Notes on a nanobody against a metal-dependent transcriptional regulator

The target is a metal-dependent transcriptional regulator from Eggerthella; the sequence shown may be one domain of it.

Target sequence: MTLSESREDYLENLLILETRSGGFVRQVDMASRMGFSKASISKAMSSLSAEGYVEFRPRGLVRLSNGGTQNR

Starting nanobody sequence: EVQLVESGGGLVQTGGSLRLSCTASGSISSITVMGWYRQVPGTQYELVAGIIFERLKVYEDSVKGRFTISRDNAKNTLYLQMNSLKPEDTGMYYCAGRQSGPASYSWGQGTQVTVSS

Predicted starting complex, target first:
Amino acid sequence: MTLSESREDYLENLLILETRSGGFVRQVDMASRMGFSKASISKAMSSLSAEGYVEFRPRGLVRLSNGGTQNR
Amino acid sequence: EVQLVESGGGLVQTGGSLRLSCTASGSISSITVMGWYRQVPGTQYELVAGIIFERLKVYEDSVKGRFTISRDNAKNTLYLQMNSLKPEDTGMYYCAGRQSGPASYSWGQGTQVTVSS
């Protein structure tokens, strides 16, 4: 099992949905698009957020962020 | 108010190569998420390749190993190098991107790529 493939899949689909919405993406729409449970999406989004790739907003909204902000 | 302009499309035979360019009006360095999308008329847009913050690159599975996305901040340009082209790569190719913060996506007008057998 490679975390790199799973991570790329989440980021690719998030980019697709974000581009379509022109903004933030509902995690339920990620779940529907990828065919995963909302719990799985939530866990993946939290993991990617801890790495700096995903930004959260209220009501379960997400989008791509600064890509792992390097401390300046 | 960033404007994006695509170029480099054209007619090419199967197995050929094209390099698409997307030039920004103003500084591309403020655009933190960018990508190339394609559409065959009557279908939804498909992401082809994306670049996030100049370093994280994502590709649709069907183009991995054949297409390369890159950006050149000095030239305010996003590139898509397309090699080993196939007829199924035919479509209108769009460049799109957004700045960080609450900014919405800007889209170019598109450049046609046609791959003949």

Both the structures and the binding outcomes below are computed, not measured, so whether any of these designs really binds is unknown. Residues are numbered sequentially along each chain shown, not by an antibody numbering scheme.

1. The first mutant is T32R/F53Q, with one change in CDR1 and one in CDR2 of the binder. It is predicted to bind better than the starting design, and becomes the incumbent. T32 has no steady contact with the target, whereas R32 hydrogen-bonds to the backbone of target N66 and rests against that residue. F53 lies against target S65, N66 and G67; Q53 keeps N66 and G67, adds Y53, and hydrogen-bonds to the backbone of G52 and S65. Binder R98 also gains a hydrogen bond to N66. A likely reason is that polar side chains suit this loop surface better than a greasy ring does, though the pair cannot be split into separate credits.

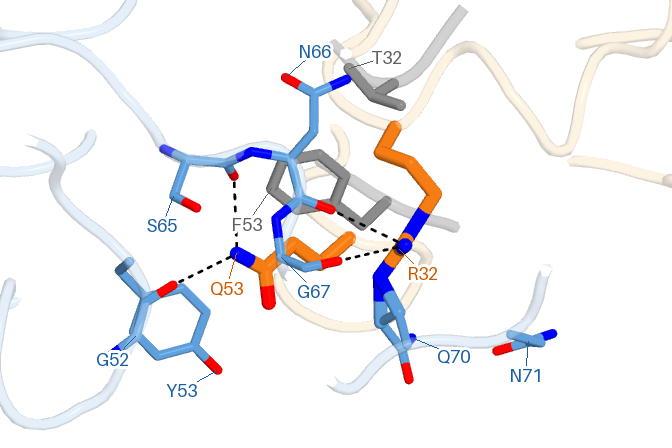
Close-up of T32R/F53Q, with the old side chains in gray, the new ones in orange and target residues including G52, Y53, S65, N66 and G67 in blue. Throughout, dashed lines are the polar contacts of just the one model drawn; the discussion ignores those that don't recur across predictions.

2. The next mutant, R98Y, replaces an arginine in CDR3 with tyrosine. The change is predicted to diminish binding, so R98 stays. In the incumbent, R98 forms a salt bridge with target E18, hydrogen-bonds to N66 and to the backbone of L64, and lies along R63 despite the like charge there. For Y98 the model settles on no reliable placement, so none of these contacts can be counted on. Tyrosine is bulky and can hydrogen-bond, but it has no positive charge to offer E18, which probably accounts for much of the loss.

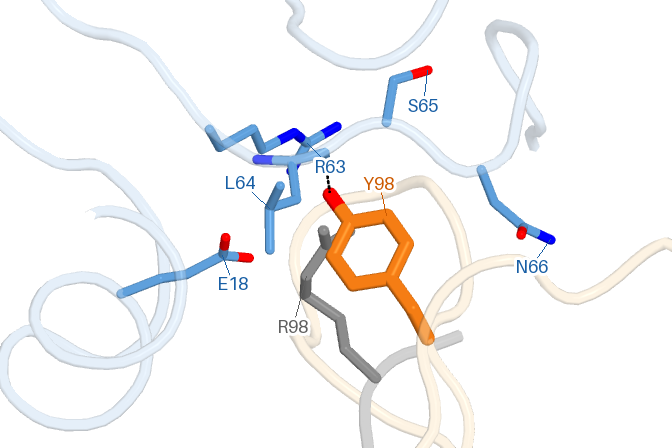
Close-up of R98Y, with target residues E18, R63, L64, S65 and N66.

3. R32E/Y105S reverses the charge at CDR1 position 32 and trims a CDR3 tyrosine to serine. This mutant scores below the incumbent, and neither change is kept. R32 had been holding the backbone of target N66, while Y105 hydrogen-bonds to E18 and rests against E18 and T19. Neither replacement finds a dependable position in the model. Serine is too small to cover the surface that tyrosine covers, which may be part of the reason, but the pair does not show which change costs more.

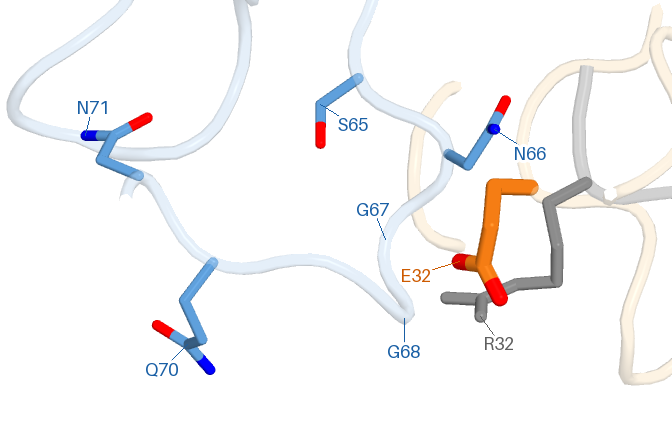
Close-up of R32E, with target residues including S65, N66 and G67.

4. Y105K puts a lysine at the same CDR3 position, this time as a single change. It ranks worse than the incumbent, and Y105 is retained. On paper, a positive charge near target E18 sounds attractive. Yet the model gives K105 no trustworthy placement, and the tyrosine's hydrogen bond to E18 and its contact with T19 are no longer supported. The inference is that charge alone does not replace an aromatic ring here.

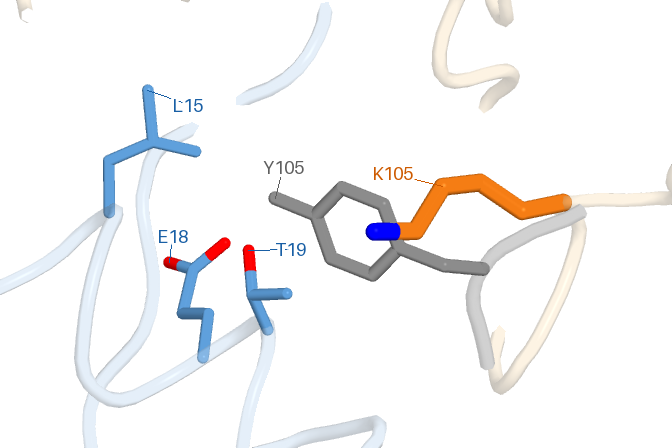
Close-up of Y105K, with target residues L15, E18 and T19.

5. Y105W swaps one aromatic side chain for a larger one at that CDR3 position. The mutant is predicted to bind far better, and W105 joins R32 and Q53 in the new incumbent. The listed contacts hardly move: W105, like Y105, hydrogen-bonds to target E18 and lies against E18 and T19. Nearby, the framework residue Y37 gains a hydrogen bond to the backbone of L15. Tryptophan's larger aromatic surface may fill this spot more fully, but the contacts alone do not explain so large a gain.

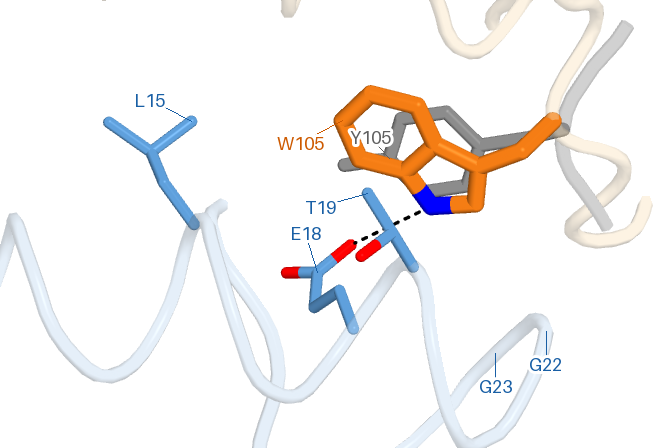
Close-up of Y105W, with target residues L15, E18, T19, G22 and G23.

6. I52P/S104G changes an isoleucine in CDR2 and a serine in CDR3. It ranks far worse than the incumbent, and both original residues stay. At position 52 itself the picture looks healthy: I52 touches target L64, and P52 reaches L11 and L15 as well. S104 only grazes G22, and G104 has no steady contact. The damage shows elsewhere, as R32 loses its hydrogen bond to the backbone of N66, and Y37 and Y45 lose theirs to the L15 backbone and to T19. Y37 does pick up a bond to T19, and W105 now meets L15. Those losses fit the drop, but they do not say which change causes it.

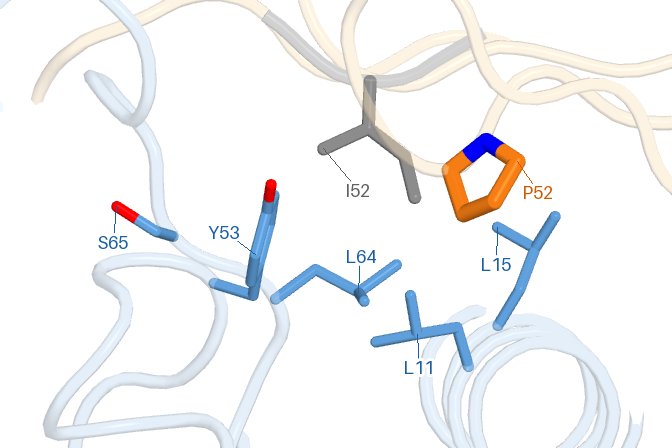
Close-up of I52P, with target residues L11, L15, Y53, L64 and S65.

7. R98N returns to the CDR3 arginine, this time with a smaller polar side chain. The change is predicted to diminish binding greatly, and R98 is kept again. The arginine's salt bridge to target E18 and its hydrogen bonds to N66 and the L64 backbone give way to a side chain the model cannot place with confidence. Asparagine is polar but uncharged and much shorter, so, as with tyrosine, the missing positive charge is the likely common thread.

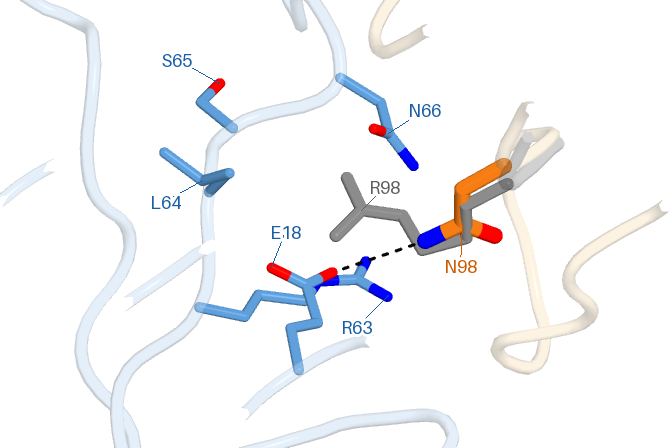
Close-up of R98N, with target residues E18, R63, L64, S65 and N66.

8. Y59N/S100Y shrinks a side chain at the end of CDR2 and enlarges one in CDR3. The mutant scores far below the incumbent, so neither change is carried forward. Y59 only brushes target E8 and E12, and N59 brushes E12 alone. S100 matters more on paper: its backbone hydrogen-bonds to N66 and it sits against that residue, while Y100 merely skims it. Y45 also loses its hydrogen bond to T19, and D61 comes near the like-charged D9. New contacts, from V58 to E8 and from the G101 backbone to R63, do not make up for this. The bulk of tyrosine may disturb a close fit at N66, though the pairing leaves that unproven.

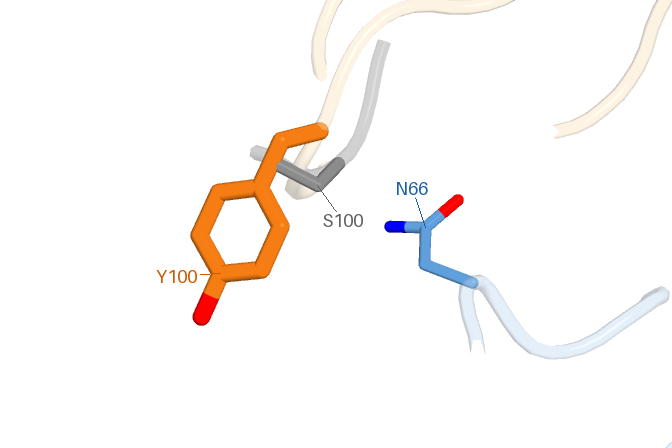
Close-up of S100Y, with target residue N66.

9. I52K/G101Y places a lysine in CDR2 and a tyrosine in CDR3. It is predicted to bind far worse, and the incumbent stands. I52 rests against target L64, and G101 lightly touches R63; neither replacement has a placement that can be relied on. Lysine's charge is a poor match for a greasy leucine, which is a plausible part of the loss. Since G101Y arrives alongside, its share is unknown.

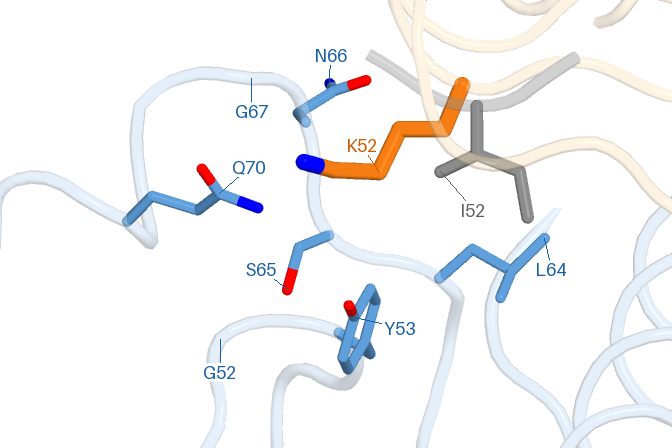
Close-up of I52K, with target residues including Y53, L64, S65 and N66.

10. V33I/L56K lengthens a greasy side chain in CDR1 and swaps a leucine for a lysine in CDR2. This mutant ranks better, and both changes enter the incumbent. I33 stays against target L64, as V33 did. K56 keeps L56's contacts with L11 and Y53 and adds a salt bridge to E8. Neighboring I52 now also reaches L11, L15 and Y53. The likely benefit is a positive charge set opposite an acidic residue without giving up the greasy contacts, but V33I may contribute too.

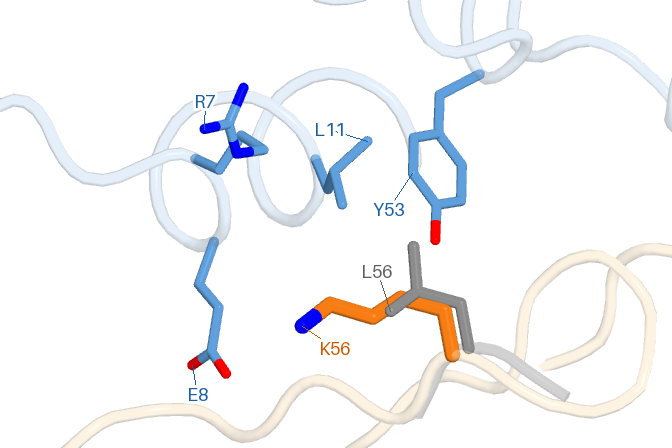
Close-up of L56K, with target residues R7, E8, L11 and Y53.

11. R32F/K57R puts an aromatic ring in CDR1 and trades one positive charge for another in CDR2. The mutant scores below the incumbent, and R32 and K57 remain. F32 still lies against target N66 but loses the hydrogen bond that R32 makes to its backbone. K57 has no steady contact, and R57 does little more than graze E8. Phenylalanine has no polar group for this polar spot, the probable weakness here, although K57R is not tested apart.

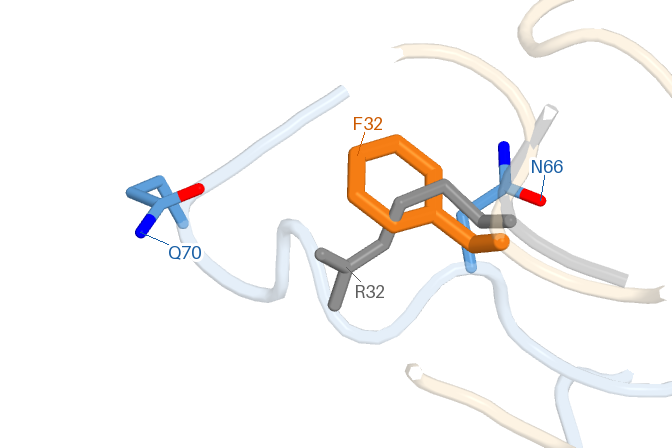
Close-up of R32F, with target residues N66 and Q70.

12. Q99E/A103S alters two CDR3 positions that have no steady contact with the target. Its predicted binding is about level with the incumbent's, and the changes are not adopted. E99 just reaches target N66, while S103 skims G22, G23, F24 and R63. Contacts this light would be expected to matter little, in keeping with the flat result.

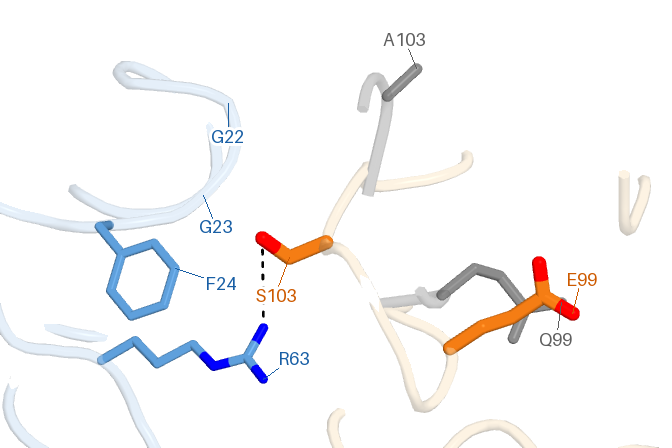
Close-up of Q99E/A103S, the old binder laid onto the new pose, with target residues G22, G23, F24 and R63.

13. A103S is now tried by itself. Again the ranking is essentially unchanged, and A103 stays. This time S103 does form a hydrogen bond to target R63, where A103 had nothing steady. Why the extra bond brings no predicted gain is not clear from the contacts; it is a reminder that a new hydrogen bond is not automatically a better interface.

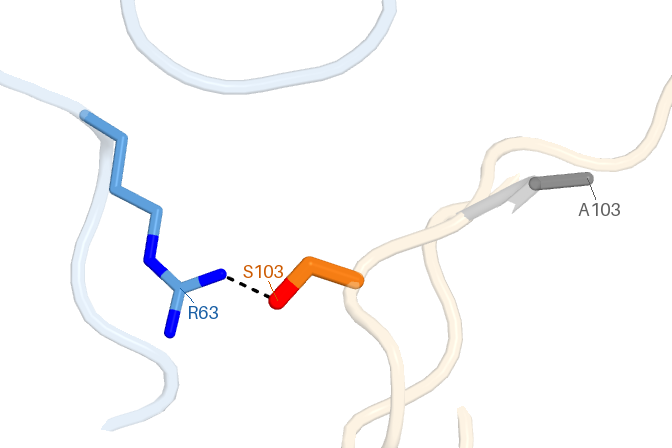
Close-up of A103S, the old binder laid onto the new pose, with target residue R63.

14. R32S/Q53L shortens the CDR1 arginine and puts a greasy side chain at CDR2 position 53. It ranks far worse, and the incumbent keeps R32 and Q53. S32 still hydrogen-bonds to the backbone of target N66 but no longer rests against the residue. L53 holds on to Y53 alone, losing N66, G67 and the hydrogen bonds to the backbone of G52 and S65. Y37 and Y45 also lose hydrogen bonds, to the L15 backbone and T19. Some contacts appear, among them a backbone hydrogen bond from S100 to N66, without rescuing the score. Leucine cannot replace glutamine's polar contacts, a likely part of the cost.

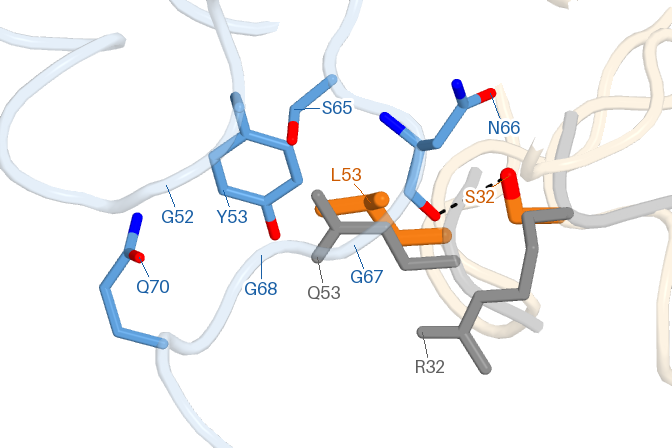
Close-up of R32S/Q53L, with target residues including G52, Y53, S65, N66 and G67.

15. K56I/S104P makes CDR2 position 56 greasy again and places a proline in CDR3. The mutant is predicted to bind worse, so K56 and S104 stay. I56 keeps the contacts with target L11 and Y53 but cannot form the salt bridge to E8. S104's light touch on G22 disappears with P104. Y37 trades its hydrogen bond to the L15 backbone for one to T19, and Y45 lets go of T19. Loss of the charge facing E8 is a reasonable explanation, but not one isolated from S104P.

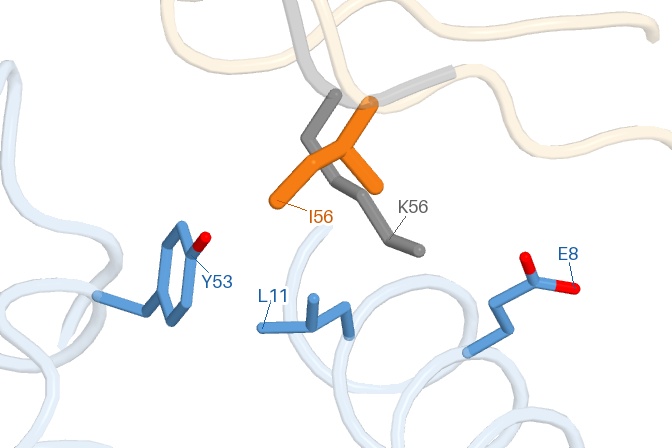
Close-up of K56I, with target residues E8, L11 and Y53.

16. R32T/W105H restores the starting threonine in CDR1 and puts a smaller aromatic ring in CDR3. Binding is predicted to be far weaker, and neither change is kept. The model gives no dependable placement to T32 or H105, so R32's hold on the target N66 backbone and W105's contacts with E18 and T19 all lose support. Histidine is aromatic but much smaller than tryptophan, which may be why it falls short, though the two losses are tangled together.

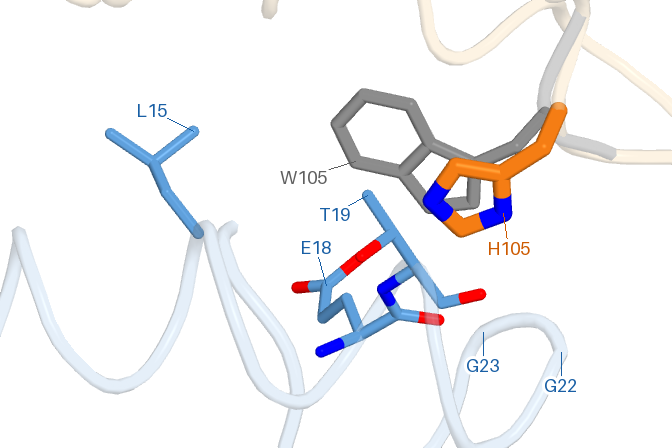
Close-up of W105H, the variant laid onto the earlier design's pose, with target residues L15, E18, T19, G22 and G23.

17. R98I/W105L puts greasy, non-aromatic side chains at two CDR3 positions. The mutant ranks far below the incumbent, which is unchanged. R98 and W105 both engage target E18, one by salt bridge and the other by hydrogen bond. Neither I98 nor L105 is confidently placed, and neither can make a polar contact with that acidic residue through its side chain. That mismatch probably contributes, without dividing the blame.

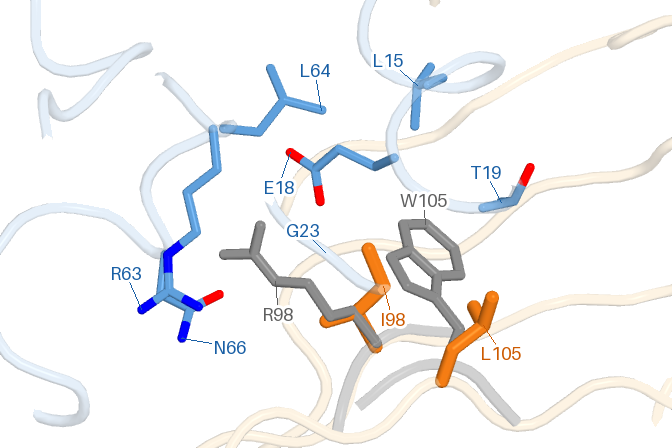
Close-up of R98I/W105L, the variant laid onto the earlier design's pose, with target residues including E18, T19, R63, L64 and N66.

18. I33A cuts the CDR1 isoleucine down to alanine, with nothing else altered. The change is predicted to diminish binding greatly, and I33 is retained. I33 rests firmly against target L64; A33 only skims L64 and L15. W105 gains contact with L15, but binder K64 loses its salt bridge to E8. The small side chain probably leaves the greasy surface around L64 poorly covered.

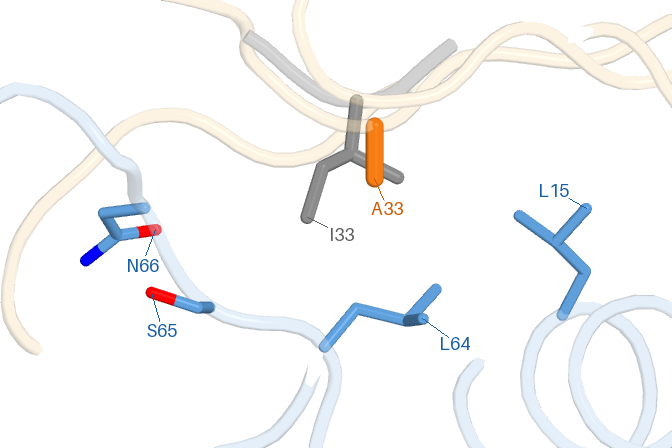
Close-up of I33A, with target residues L15, L64, S65 and N66.

The overall best is the incumbent left standing: the starting nanobody with T32R, V33I, F53Q, L56K and Y105W. It is predicted to bind far better than the start, though its modelled interface earns only moderate confidence.

Final nanobody sequence: EVQLVESGGGLVQTGGSLRLSCTASGSISSIRIMGWYRQVPGTQYELVAGIIQERKKVYEDSVKGRFTISRDNAKNTLYLQMNSLKPEDTGMYYCAGRQSGPASWSWGQGTQVTVSS

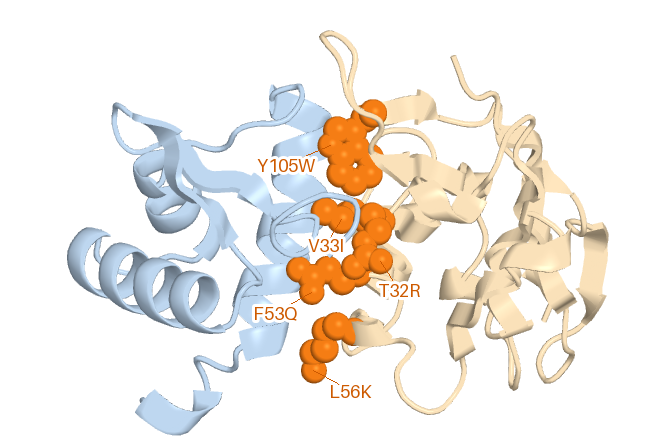
The whole final complex, with the target in pale blue, the binder in pale orange and the side chains that differ from the start as orange spheres.

What does this target want from a binder? Around target E18 and T19, the predictions favor a positive charge at position 98 and a large aromatic side chain at 105. Every replacement tried for R98 loses the charge and ranks worse. At 105, tryptophan beats tyrosine, and lysine fails on its own; serine, histidine and leucine also fail, but only in company with other changes.

Near the greasy patch of L11, L15 and L64, the predictions favor a branched, greasy side chain at position 33, where alanine alone is costly. Isoleucine remains the best choice seen at 52, with proline and lysine both doing badly in pairs. Framework residue L47 adds to this patch, against L15 and I16.

Along the loop residues G52, Y53, S65, N66 and G67, polar side chains look best: arginine at 32 and glutamine at 53. The evidence is softer here, because every change at these positions came with a partner. At 56, lysine can both meet E8 and rest against L11 and Y53, again a lesson drawn from pairs.

The predictions advise against removing the charge at 98, shrinking the side chain at 33, or giving up the aromatic ring at 105. They also suggest caution with bulk at 100 and 101, whose tests were paired, and little reward for adding a serine at 103.